How does a small protein grip a surface where carboxylates lie beside hydrophobic side chains and an open strand edge? Burying a charge costs hydration, and pairing with a strand demands precise backbone geometry. This is the problem posed by a site on branched-chain amino acid aminotransferase.

Target sequence: MSLKNRLQDVLKEGQALTDFEYDEAARHNWPLEGARIKEEARFADVYIERVDKETEEMIQTEASSFLNTPLTYVKKQQKEFIYIESKWFDVVKVDGLAVEWDEVFQTYTVLFGLKRPKKDTGILKEMLSPFNGAQLQFNGQDGLFDVNLQLLELDDIQEDTPFIDVISAMYRYLFHLIMQLEMNDSKNGSNS

Starting minibinder: EEEEENANGISTREERRAKVARLRIPAPTEDLVIFGDGGDSILFYILYIIQYTIRVTRRLRAQ

Computed backbone of the complex, before any changes:
Amino acid sequence: MSLKNRLQDVLKEGQALTDFEYDEAARHNWPLEGARIKEEARFADVYIERVDKETEEMIQTEASSFLNTPLTYVKKQQKEFIYIESKWFDVVKVDGLAVEWDEVFQTYTVLFGLKRPKKDTGILKEMLSPFNGAQLQFNGQDGLFDVNLQLLELDDIQEDTPFIDVISAMYRYLFHLIMQLEMNDSKNGSNS
Amino acid sequence: EEEEENANGISTREERRAKVARLRIPAPTEDLVIFGDGGDSILFYILYIIQYTIRVTRRLRAQ
């Protein structure tokens, strides 16, 4: 099911699209019409969990007010990482986001599973190669890619960026990523 | 009941624990690629192995 169809399904279920999503649809001549929502409202209800890095056990879930916390939280609290999940990540084929300070690489890192087939390895290498410190491998057990990116490599993110804006920036990046992968599917689909 | 703040989640508790464990740091495989402009892919691979070893060691100590 294509990205266009997934956005159509959101509208069919009576839910809203963001201005970003409508703008991208307009750029591609996708005739989408319906309710609008601001990114801050769209992602205000994400599931947020602070996780102990050593035990991998939940420390605590956090309410939406935690999204106002700046990214530096994970550098100040290096024993934790932040796990985030949202039904909206299904639109971009991502299973969840983990955000942490990587003490070995000394960087802010986002980790996620990208639900795409192993045959995408070549194009993903091309798309990720400009990002310093990006990591990619296919996870055959779960049938997805394990991806790791340095957050400060994205133009919209700095240390004082609140988590709501980190999530929104990641979603926009992943939206473009999945769109390019699906465009490549259309080219390769005719070759059988 | 213990996870009252869990109402916003979309995964079951078991599914979420599996995701959390996987996302921590994946075991390196033959498919692992690390991108860098430092010109020394061996150094980046060693750093990944150090990172992975630290995470595994901490997990064993927590048992």

The binder meets the site with two helices and, between them, loops and a short strand. Each step mutates the current lead, the best design so far, and is compared with it. All structures and binding effects here are model predictions, and experiments might show otherwise.

## Step 1: D31S

Q: Does D31S enhance binding to the target?

A: Yes, predicted binding improves. This loop position trades a salt bridge with target K118 for a hydrogen bond to the backbone of target F138. Binder P26 and T29 settle against target Q137, although binder A27 loses its hydrogen bond there. The gain may reflect this repositioning more than serine itself. The variant becomes the lead.

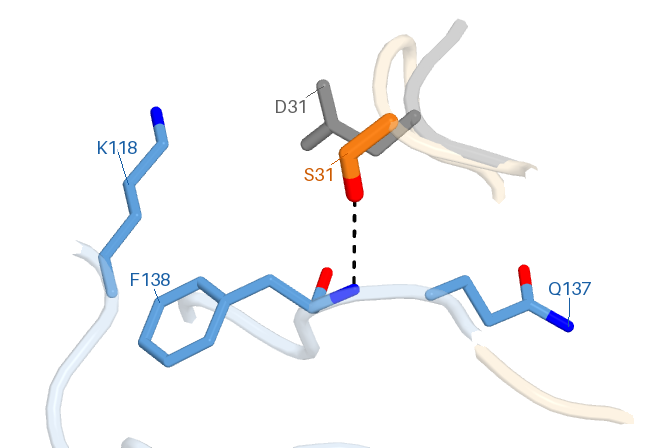
D31S near target K118, Q137 and F138, with the old side chain gray, the new one orange and target residues blue. Throughout, dashed lines are the polar contacts of just the one model drawn; the description keeps to bonds found in a majority of the models.

## Step 2: R22K/L23F/V33E/R58Y

Q: Does R22K/L23F/V33E/R58Y affect how the binder binds?

A: It seems to: predicted binding weakens sharply, with no reliable placement. In the lead, R22 pairs with target D95 and D146, L23 rests on target Y83, L111 and F112, V33 pairs backbones with target L136, and R58 bridges to target E54 and E103. Any of these could be disrupted.

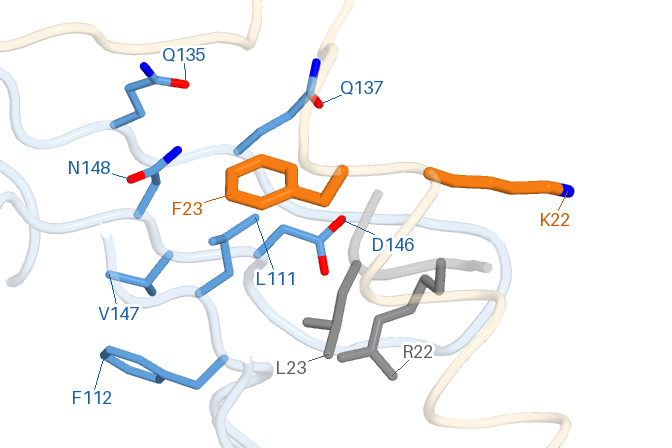
L23F and R22K near target L111, F112 and D146.

## Step 3: A27G/F35V/R55G/R58H

Q: If the binder carried A27G/F35V/R55G/R58H, would binding get stronger?

A: No, it is predicted to weaken greatly, leaving the pose uncertain. Valine probably cannot cover target K125, L128, S129 and A134 as the strand's F35 does. Replacing R55 and R58 also removes charges facing target E100, D102, E54 and E103, so blame cannot be assigned.

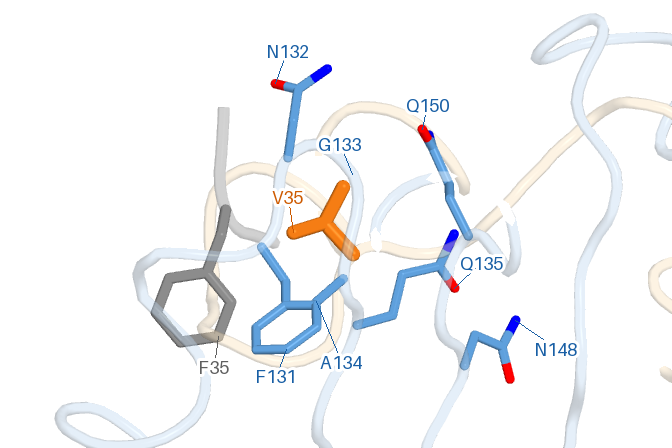
F35V, laid onto the lead's pose, near target F131, G133 and A134.

## Step 4: R59Y

Q: Does R59Y enhance binding?

A: No, it reduces predicted binding. On the second helix, arginine forms a salt bridge with target E56, which neutral tyrosine only grazes. Binder S31 and I34 also lose contacts, so the cost may extend beyond the missing charge.

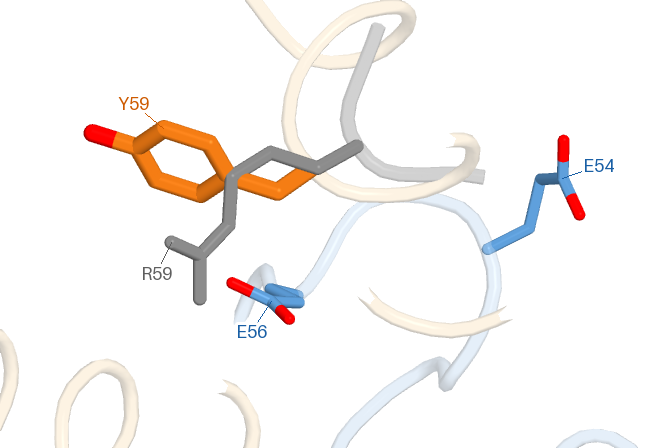
R59Y beside target E54 and E56.

## Step 5: R16Y/Q51V/I54F/R58Y

Q: Tell me whether R16Y/Q51V/I54F/R58Y affects binding.

A: It seems to: modelled binding falls steeply, and no dependable pose emerges. In the lead, R16 pairs with target E49, Q51 hydrogen-bonds to target D102, R58 pairs with target E54 and E103, and I54 is peripheral. Stripping polar partners from several carboxylates at once is a plausible cause.

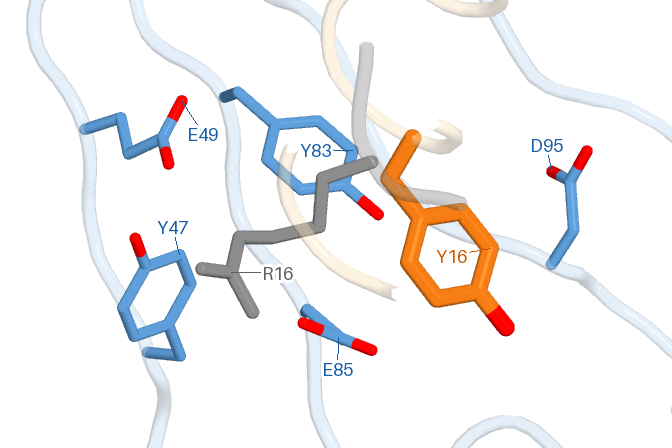
R16Y among target Y47, E49, Y83 and E85.

## Step 6: Q51R

Q: With Q51R, would binding get stronger?

A: Yes, it is predicted to strengthen. On the second helix, the hydrogen bond to target D102 becomes a salt bridge, packing against target V104 and F105 persists, and a hydrogen bond to target Q135 appears. Arginine's aliphatic stem and charged tip seem to suit this mixed patch. The variant takes the lead.

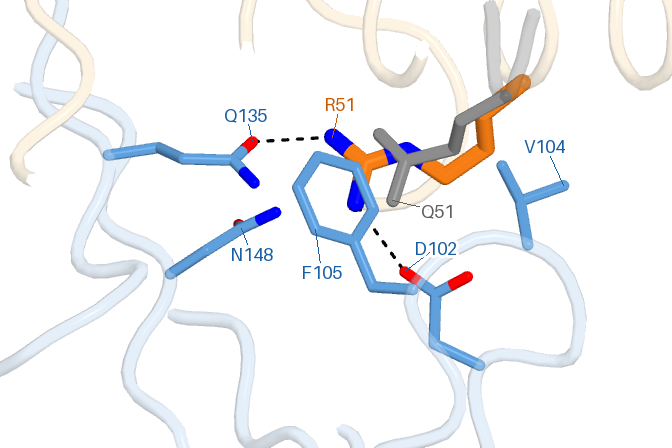
Q51R with target D102, V104, F105 and Q135.

## Step 7: P26Q

Q: Does the P26Q variant enhance binding?

A: No, predicted binding drops sharply. In the loop after the first helix, glutamine keeps contact with target D146 and hydrogen-bonds to target N148, but loses proline's packing on target Q137. That exchange hardly explains so large a loss; proline's rigidity may matter in this lead.

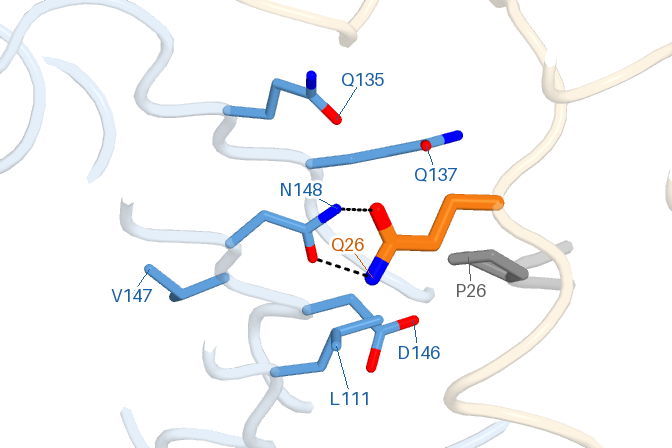
P26Q near target Q137, D146 and N148.

## Step 8: V20A/L23R/P26Q/R59Y

Q: Does V20A/L23R/P26Q/R59Y affect binding?

A: It seems to: predicted binding improves, and all four mutations are carried forward. On the first helix, R23 forms salt bridges with target D95 and D146 while retaining leucine's contact with target F112. A20 keeps target Y83 but releases F81. Binder Q26 makes only glancing contacts, and Y59 lies against target E56.

P26Q and R59Y each hurt alone, so context matters. The new salt bridges may compensate, but no variant isolates L23R.

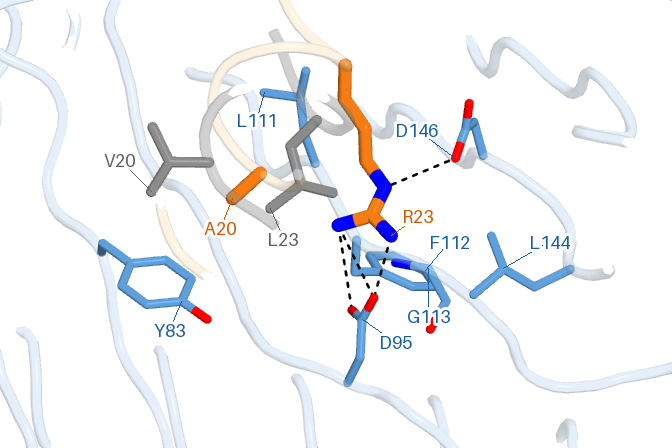
L23R and V20A near target Y83, D95, F112 and D146.

## Step 9: R16F/L32F/G36V

Q: If the binder carried R16F/L32F/G36V, would it bind more tightly?

A: No, it is expected to weaken instead. F16 still touches target E85 but cannot form arginine's salt bridge. In the loops, F32 adds target Q135 to its contact with Q137, while position 36 remains marginal. The lost charge pair may outweigh the extra packing, though the effects are not separated.

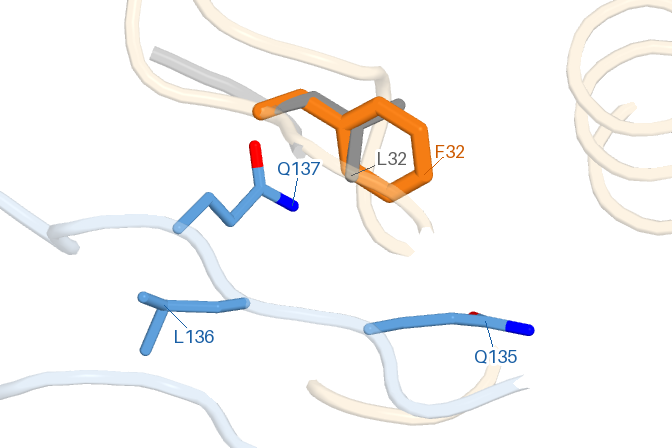
L32F beside target Q135, L136 and Q137.

## Step 10: Y48F

Q: Does Y48F enhance binding?

A: No, predicted binding is essentially unaltered, and the lead stays. Either ring on the second helix rests against target Q135, suggesting that the hydroxyl contributes little.

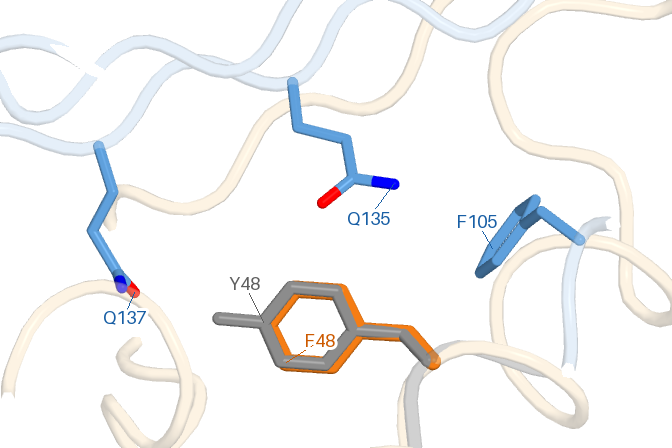
Y48F near target F105, Q135 and Q137.

## Step 11: K19M

Q: Tell me whether K19M affects binding.

A: It doesn't appear to in the model, so the lead keeps K19. This first-helix lysine touches target D142 without forming a salt bridge, and methionine's similarly long chain makes the same contact.

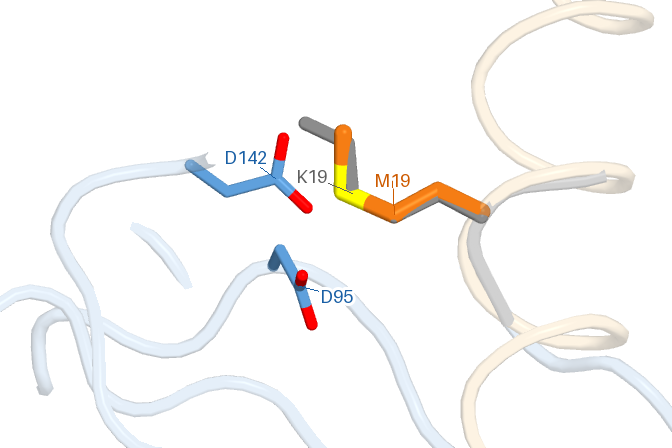
K19M near target D95 and D142.

## Step 12: I25K/S31D/D37S

Q: Would I25K/S31D/D37S make binding stronger?

A: Yes, stronger binding is predicted, and this becomes the lead. At the end of the first helix, K25 forms a salt bridge with target E56, which isoleucine only brushed. D31 gives up target F138 and regains target K118. S37 preserves the backbone hydrogen bond to target N132.

Reversing step 1 does not prove aspartate superior, since the other mutations could supply the gain.

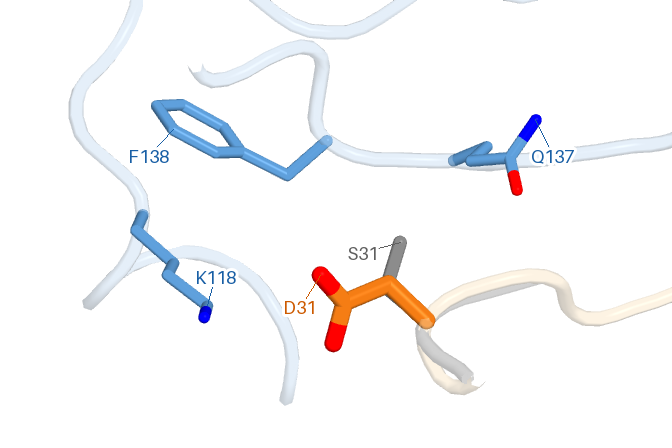
S31D near target K118, Q137 and F138.

## Step 13: K25P/F35Y/Y48R

Q: Does K25P/F35Y/Y48R enhance binding?

A: No, it greatly reduces predicted binding. P25 loses the salt bridge to target E56. Y35 keeps phenylalanine's contacts and hydrogen-bonds to the backbone of target K125, while R48 replaces ring packing with hydrogen bonds to target Q135 and Q137. Binder T29 loses its own bonds to that Q137. Proline may distort the helix end, but the cause is unresolved.

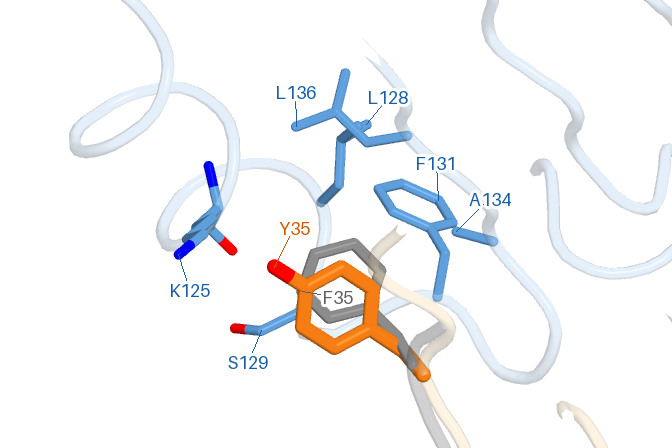
F35Y among target K125, L128, S129 and A134.

## Step 14: R23E

Q: Does R23E affect how the binder binds?

A: It seems to: predicted binding weakens drastically, with no trustworthy pose. Glutamate brings negative charge to where arginine paired with target D95 and D146. Repulsion is the likely reason, since neutral leucine allowed earlier leads to dock.

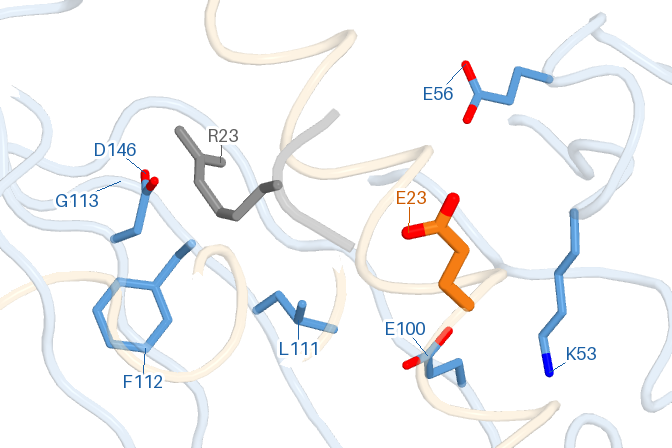
R23E, laid onto the lead's pose, near target L111, F112 and D146.

## Step 15: R13E/A21Q/R23L/Q26R

Q: If the binder carried R13E/A21Q/R23L/Q26R, would binding strengthen?

A: No, it is predicted to weaken considerably. E13 loses the salt bridge to target E85, and L23 exchanges those to target D95 and D146 for hydrophobic contacts. Binder R17 also loses target E49. New hydrogen bonds, from Q21 to target E56 and from R26 to target F112, V147 and N148, apparently cannot repay the lost charge pairs.

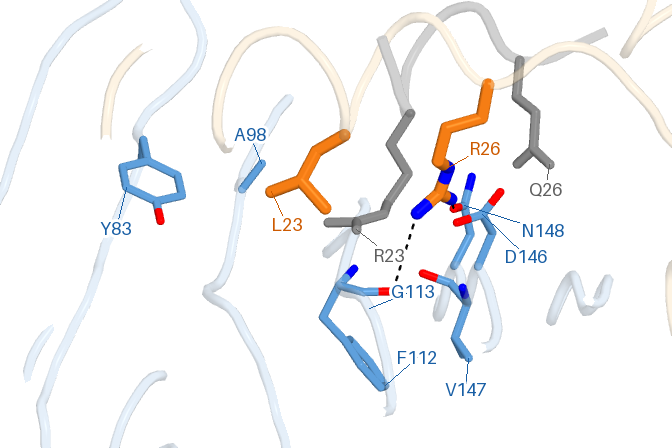
R23L and Q26R near target Y83, F112, D146 and N148.

## Step 16: A21G

Q: Does A21G enhance binding?

A: No, modelled binding is about the same, and the lead is unchanged. The first helix loses a methyl group's packing against target E56 and F81. That contact may be minor, or offset by new ones from binder Y48 and Y59.

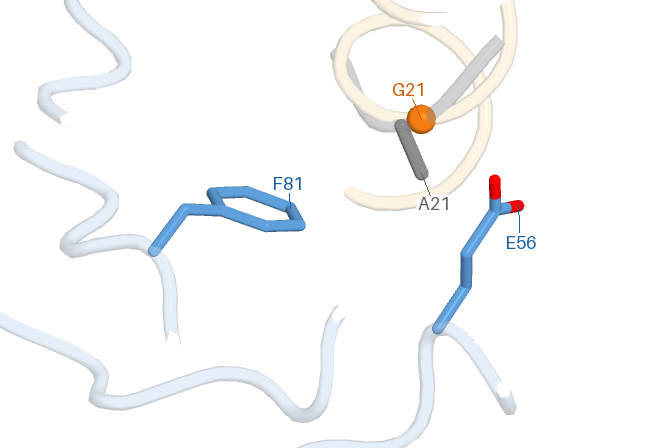
A21G beside target E56 and F81.

## Step 17: E14A/R23L/A27P/Y59R

Q: Tell me whether E14A/R23L/A27P/Y59R affects binding.

A: It seems to: predicted binding weakens greatly. L23 loses arginine's salt bridges and shifts toward target Q135 and N148. P27, lacking an amide hydrogen, loses the backbone bond to target Q137. R59 fails to recover its old pairing with target E56, and position 14 has no lasting contact either way. The losses at 23 and 27 are plausible causes, though neither is isolated.

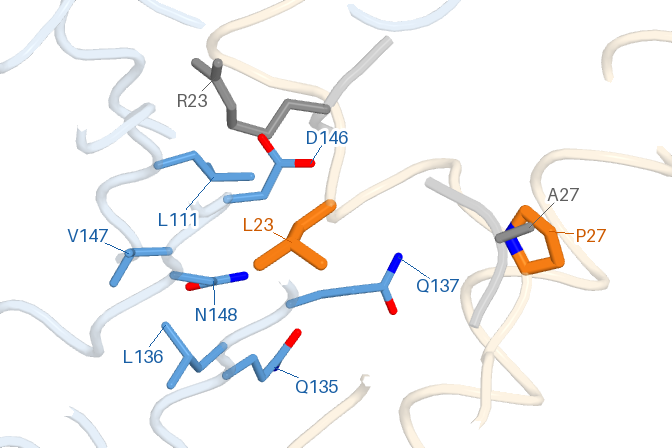
R23L and A27P near target Q135, Q137, D146 and N148.

## What the target wants

The best design comes from step 12. It carries V20A/L23R/I25K/P26Q/D37S/Q51R/R59Y and is predicted to bind far better than the start.

Final sequence: EEEEENANGISTREERRAKAARRRKQAPTEDLVIFGSGGDSILFYILYIIRYTIRVTRYLRAQ

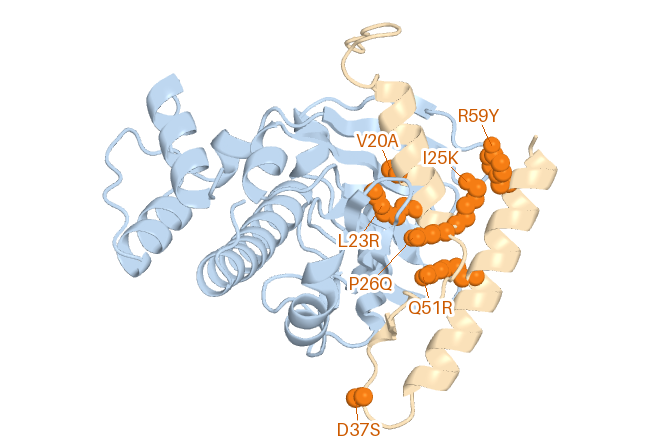
The final complex, with the target pale blue, the binder pale orange and side chains that differ from the start as orange spheres.

The predictions favor positive side chains facing the target's carboxylates. On the first helix, binder R13 and R16 meet target E85, R17 meets target E49, R23 meets target D95 and D146, and K25 meets target E56. On the second, binder R51, R55 and R58 serve target E100, D102 and E103. Arginine at 51 has the clearest support as an isolated gain.

Between the helices, the favored designs keep binder V33 and F35 paired with the target's strand, with the phenylalanine ring against target L128 and A134. Binder A27 and T29 hydrogen-bond to target Q137. The second helix adds hydrophobic cover, with binder F44 and L47 on target F105. Binder positions 19, 21 and 48 tolerate methionine, glycine and phenylalanine, respectively.

The models argue against negative charge at binder position 23 and, less directly, against removing several arginines or introducing proline at 25 or 27. Changes at 26 and 59 need judging in context, because mutations that hurt alone can belong to a better combination.